# Mutating a nanobody against a Halogranum AsnC/Lrp protein

The target is the transcription regulator AsnC/Lrp ligand binding domain-containing protein from Halogranum.

Target sequence: MVHAYVMVAAESGESPAVLSTISEFENVTESHIVAGEWDLIVEVDADRIYEVLKLVSSNVGTVEGVEATRTYIALE

Starting nanobody, numbered sequentially along the chain: QVQLQESGGGLVQAGGSLRLSCAASGITIIGSALAWYRQTPGKQRERIAIIYILGKIKYVDSVKGRFTISRDDAKNTMYLQMNSLIPEDTAVYYCNLRSFGPLETEEFWGRGTQVTVSS

All structures, and all verdicts on whether a mutation helps, harms or preserves binding, come from computation rather than measurement.

Mutant 1. Y52G/P102Y is a much poorer predicted binder than the starting design, which remains the baseline. In the nanobody's CDR2, Y52 hydrogen-bonds to target E11 and rests against target E64, while P102 in CDR3 touches target L53. Glycine removes that tyrosine side chain, and the new tyrosine adds bulk to CDR3. The mutant has no reliable modelled placement, and either mutation could be responsible.

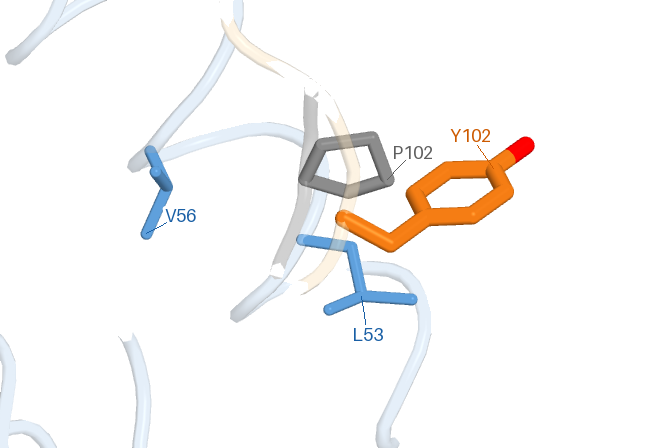
P102Y near target L53 and V56, with the old side chain gray, the new one orange and target residues blue. The close-ups each come from a single predicted structure, whose polar contacts are dashed; the text follows the consensus of the predictions, so the two can differ.

Mutant 2. With Y52G/F100Y, predicted binding is weaker, and the baseline stands. The ring of F100 in CDR3 lies against target G61, V66 and E67, where an added hydroxyl might lack a partner. The position of the mutant on the target is uncertain, however, and the loss of Y52 could equally explain the result.

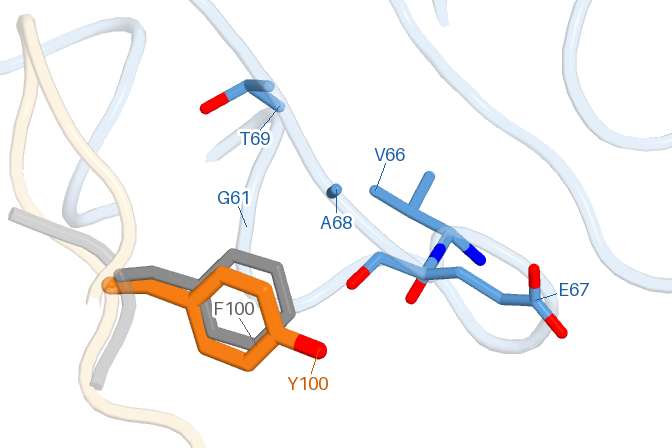
F100Y, overlaid on the earlier design's pose, with target G61, V66, E67, A68 and T69.

Mutant 3. Y52G/G101A is expected to be a weaker binder and is dropped. G101 in CDR3 only grazes target V56 and T69, and alanine would restrict the backbone there. Again no dependable complex emerges. Y52G is common to all the mutants so far, which makes it a suspect, though it is never tested alone.

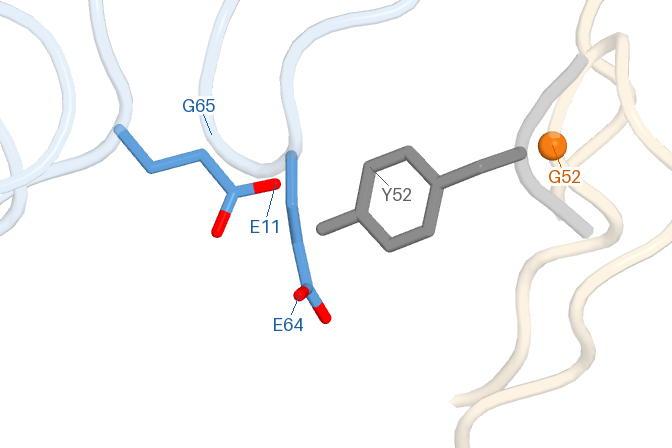
Y52G beside target E11, E64 and G65.

Mutant 4. P102M strengthens the modelled interaction and becomes the baseline. Where proline reached only L53 on the target's helix, methionine contacts I49, V52 and L53, and the backbone hydrogen bond to target T71 survives. A long, flexible, nonpolar side chain seems to cover this hydrophobic patch better. Nearby, nanobody F100 gains contact with target A68 and a backbone hydrogen bond to target S57.

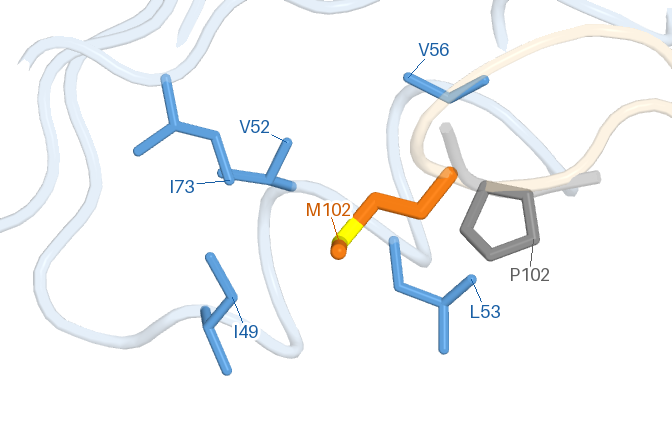
P102M among target I49, V52, L53, V56 and I73.

Mutant 5. A33M/I53T is a better predicted binder, and both mutations join the baseline. In CDR1, A33 had no lasting contact, whereas methionine reaches target E67. In CDR2, I53 leaned on target T62, and threonine instead hydrogen-bonds to the backbone of target G61, a polar partner that isoleucine's side chain cannot use. Nanobody R98 also gains a hydrogen bond to the backbone of target E67. The credit cannot be divided between the mutations.

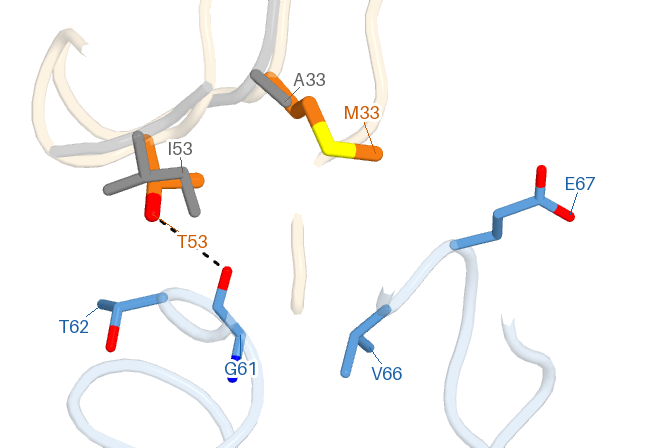
I53T and A33M with target G61, T62, V66 and E67.

Mutant 6. K58R leaves predicted binding about the same, so the baseline keeps lysine. Both residues form a salt bridge from CDR2 to target E64. This suggests that the positive charge matters more than the shape of the group carrying it.

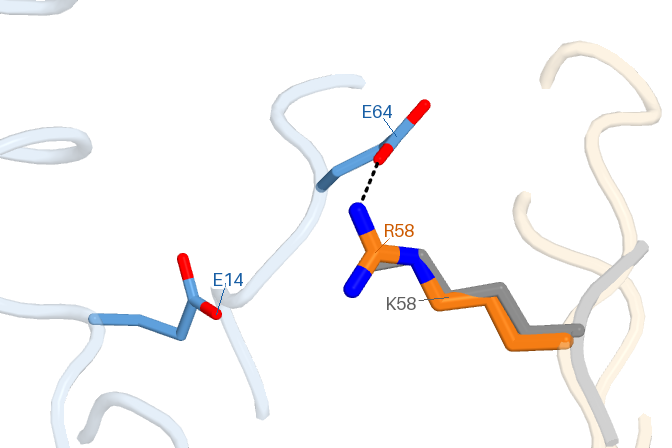
K58R with target E14 and E64.

Mutant 7. The modelled interaction gets much weaker with L103F/T105Y, which is discarded. Both CDR3 positions pair with a target strand through backbone hydrogen bonds, L103 with T71 and T105 with T69. T105 also makes further hydrogen bonds to T69 and sits against target A68. Aromatic rings may crowd this close pairing, but the mutant's placement is too uncertain to tell.

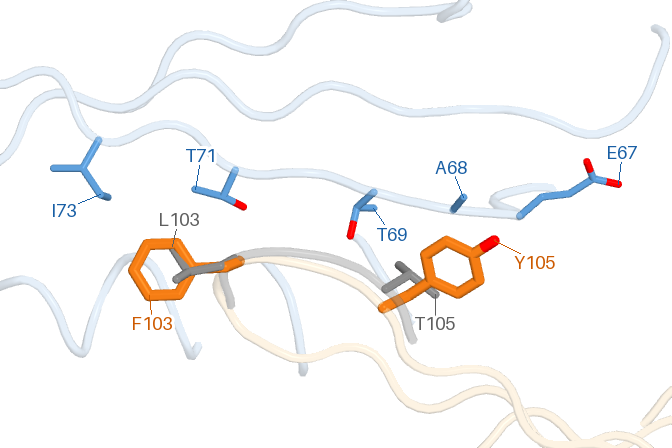
T105Y and L103F along target E67, A68, T69, T71 and I73.

Mutant 8. Y52I/L103V is expected to be a far weaker binder, leaving the baseline unchanged. Isoleucine cannot reproduce the hydrogen bond from Y52 to target E11. Valine could in principle keep the backbone bond from position 103 to target T71, but it branches closer to the main chain than leucine. With no credible structure for this complex, these effects remain conjecture.

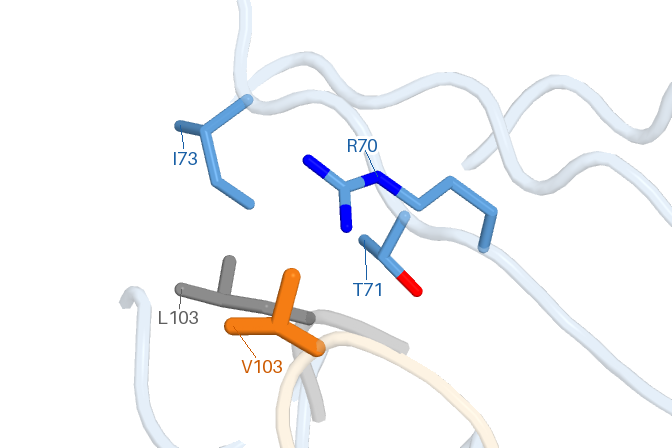
L103V near target R70, T71 and I73.

Mutant 9. For M33V/L54M, predicted binding is much weaker, and neither mutation is kept. The shorter valine loses methionine's contact with target E67 and only brushes target G61. In CDR2, M54 rests on target T62 just as leucine did. Nanobody T53 loses its hydrogen bond to G61, while nanobody R98 gains one to the backbone of target V66. The lost contacts may contribute, though they do not clearly account for so large a drop.

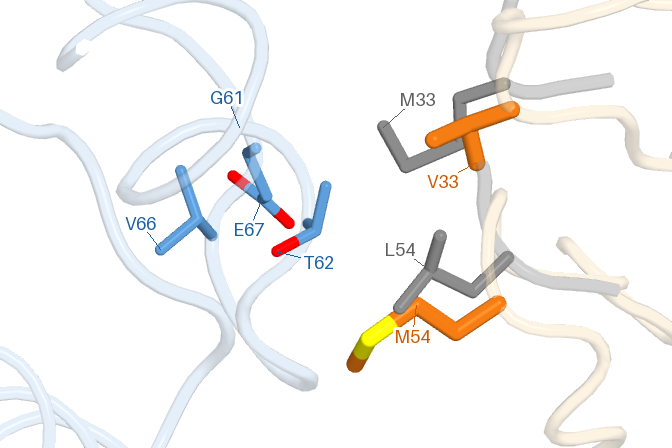
M33V and L54M with target G61, T62, V66 and E67.

Mutant 10. Y52F/T105S is a far poorer predicted binder and is set aside. Phenylalanine lacks the hydroxyl that Y52 offers target E11, and serine lacks the methyl group that may help T105 nestle against target A68. Small as these changes are, the nanobody no longer has a well-defined modelled position. At least one of those groups probably matters.

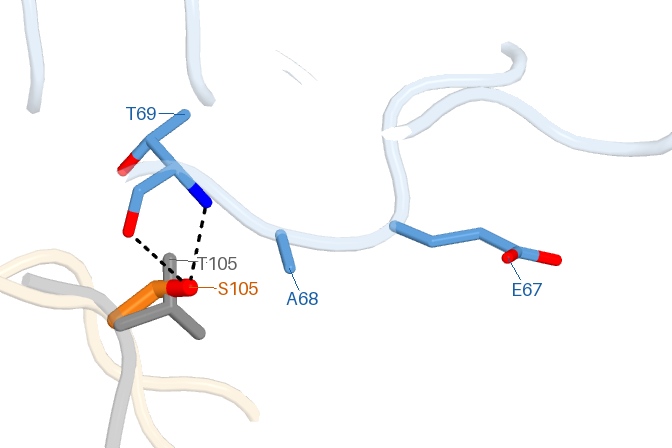
T105S beside target E67, A68 and T69.

Mutant 11. M33R/L103T greatly weakens the modelled interaction, so the baseline holds. Arginine might seem a natural partner for target E67, which M33 touches, but no trustworthy complex forms to show a salt bridge. Threonine meanwhile puts a small polar side chain where L103 pairs with target T71, so the arginine cannot be judged separately.

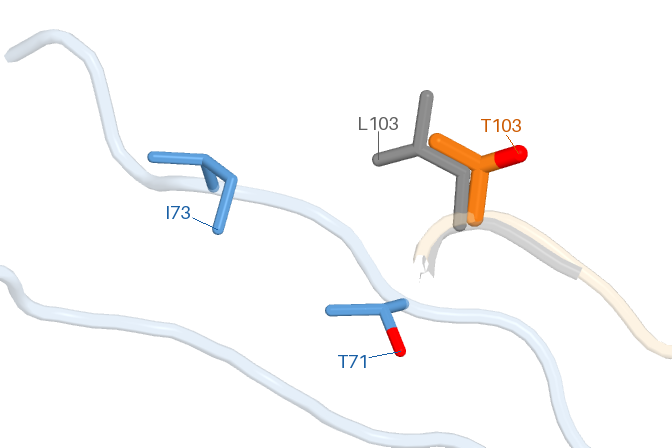
L103T near target T71 and I73.

Mutant 12. Predicted binding is far weaker for F100V/L103G, and it is not carried forward. In the baseline, F100 spreads over target G61 and the stretch from V66 to T69, an area valine is probably too small to cover. Glycine may also loosen the backbone that pairs with target T71. The mutant's arrangement on the target is unresolved.

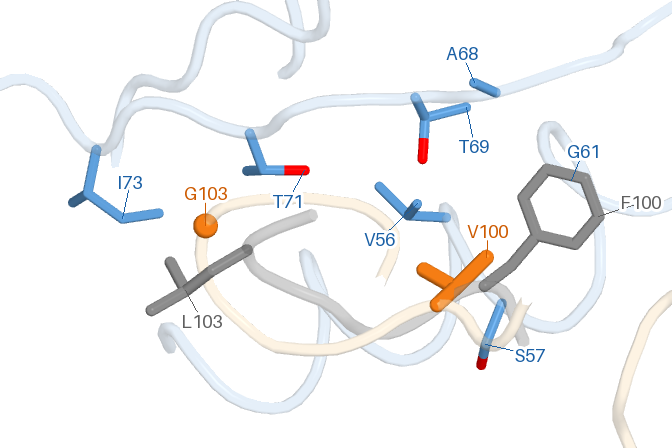
F100V and L103G with target V56, S57, G61, A68, T69, T71 and I73.

Mutant 13. F100L/G101L is expected to be a much weaker binder and is also dropped. Leucine keeps position 100 hydrophobic but gives up the flat ring. At 101 it adds bulk close to target V56 and T69 and removes glycine's backbone freedom. Either change might distort CDR3, although no reliable structure shows how.

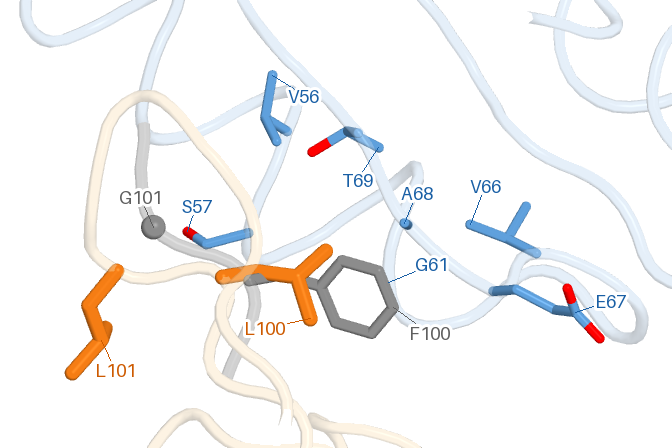
F100L and G101L with target V56, S57, G61, V66, E67, A68 and T69.

Mutant 14. With K56H/R98K, the modelled interaction gets stronger, and this mutant becomes the baseline. In CDR2, H56 stays against target E64 but replaces lysine's salt bridge with a hydrogen bond. In CDR3, K98 keeps the hydrogen bond to the backbone of target E67 without arginine's close packing, and nanobody M33 also loses its contact with E67. These contacts do not explain the gain, but they suggest that packing against E67 from positions 33 and 98 is dispensable.

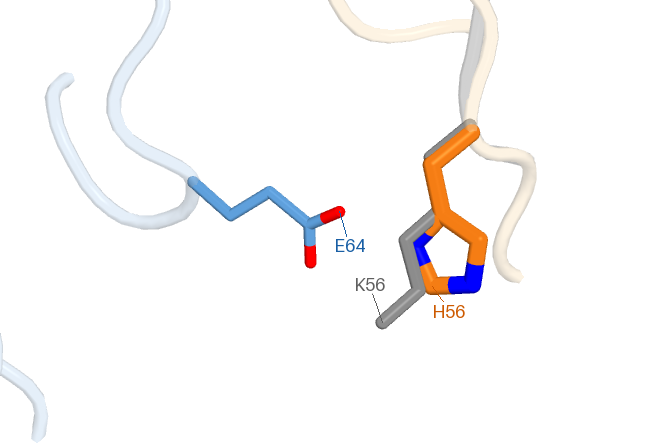
K56H next to target E64.

Mutant 15. Y52K/L103G is a much poorer predicted binder, and the baseline stays. Lysine could in principle complement target E11 and E64, the acidic neighbours of Y52, yet the mutant finds no convincing placement. L103G also featured in mutant 12, so disturbed pairing with target T71 may be the cause, as may the loss of the tyrosine.

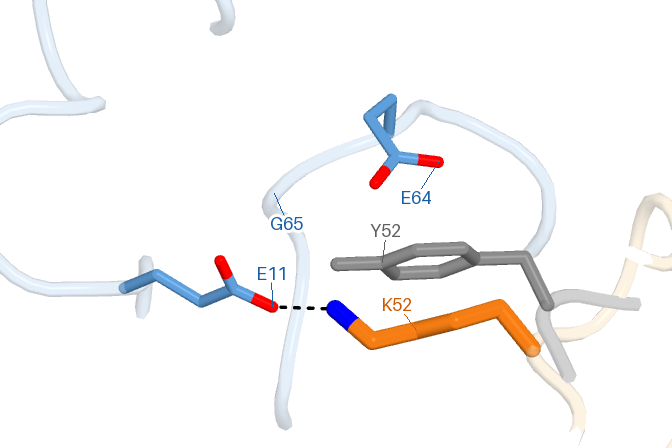
Y52K with target E11, E64 and G65.

Mutant 16. T53I/M102P, which restores the starting residues at both positions, makes predicted binding much weaker and is not kept. Isoleucine gives up the hydrogen bond to target G61 and makes only glancing contact there and at T62. Proline retains target L53 and T71 but loses I49 and V52. The salt bridge from nanobody K58 to target E64 disappears too. This agrees with mutants 4 and 5, without separating the two reversions.

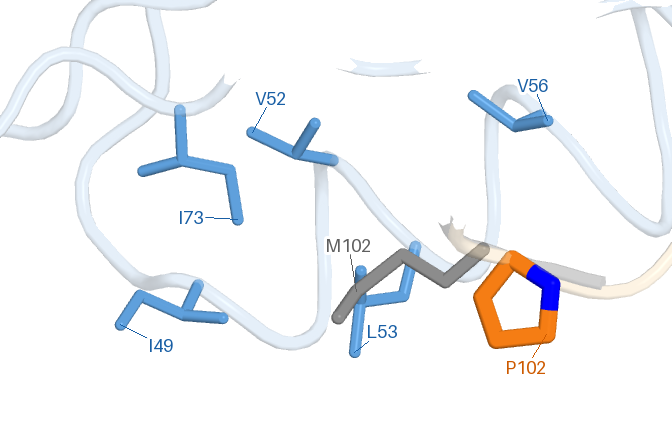
M102P among target I49, V52, L53, V56 and I73.

Mutant 17. I29L brings no appreciable change in predicted binding, so the baseline keeps isoleucine. Neither residue at this CDR1 position makes sustained contact with the target, which probably explains why the swap matters so little.

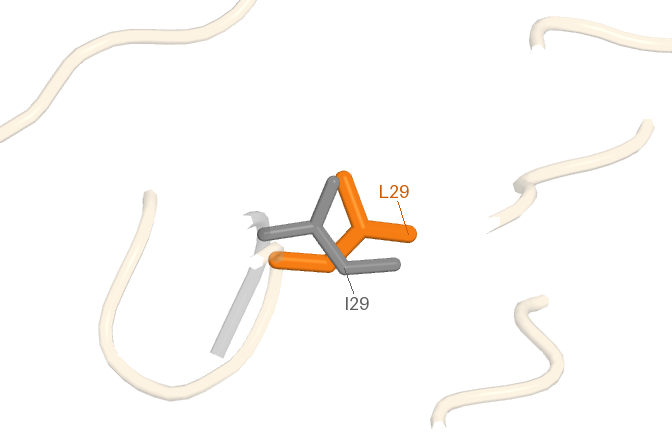
I29L, with no target residue close enough to be drawn.

The best design overall is mutant 14, which carries A33M/I53T/K56H/R98K/P102M. It is a far better predicted binder than the starting nanobody, and its interface is modelled with confidence.

Final sequence: QVQLQESGGGLVQAGGSLRLSCAASGITIIGSMLAWYRQTPGKQRERIAIIYTLGHIKYVDSVKGRFTISRDDAKNTMYLQMNSLIPEDTAVYYCNLKSFGMLETEEFWGRGTQVTVSS

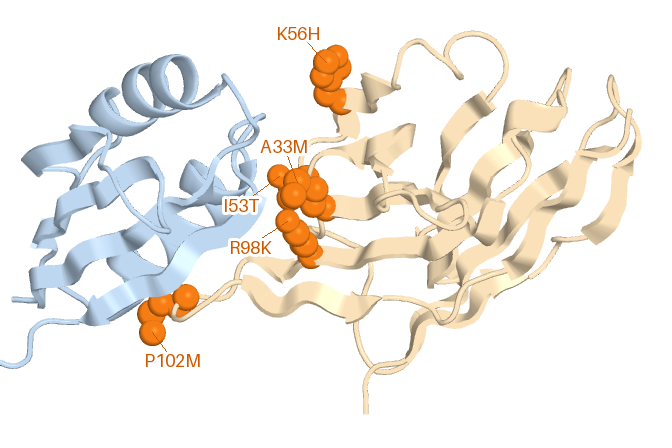
The final complex, with the target pale blue, the nanobody pale orange and side chains that differ from the start as orange spheres.

Against this target, the predictions favor a CDR3 that combines strand pairing with hydrophobic cover. Nanobody L103 and T105 pair with target T71 and T69, E104 forms a salt bridge with target R70, and K98 hydrogen-bonds to the backbone of target E67. Phenylalanine suits position 100, across target G61 and V66 to T69. The best-supported gain is a long, flexible, nonpolar side chain at 102, reaching target I49, V52 and L53.

Around the target's acidic loops, the predictions favor hydrogen-bond donors and positive charges. Framework R47 and CDR2 Y52 engage target E11, while H56 and either lysine or arginine at 58 engage target E64. Nearby, a small hydroxyl-bearing residue at 53 meets the backbone of target G61, and L54 covers target T62.

The changes to avoid are replacements of nanobody Y52, F100, G101, L103 or T105, and the M33V/L54M pair. Every mutant containing one is a poorer predicted binder, although all these mutations came in pairs, so their individual costs remain uncertain.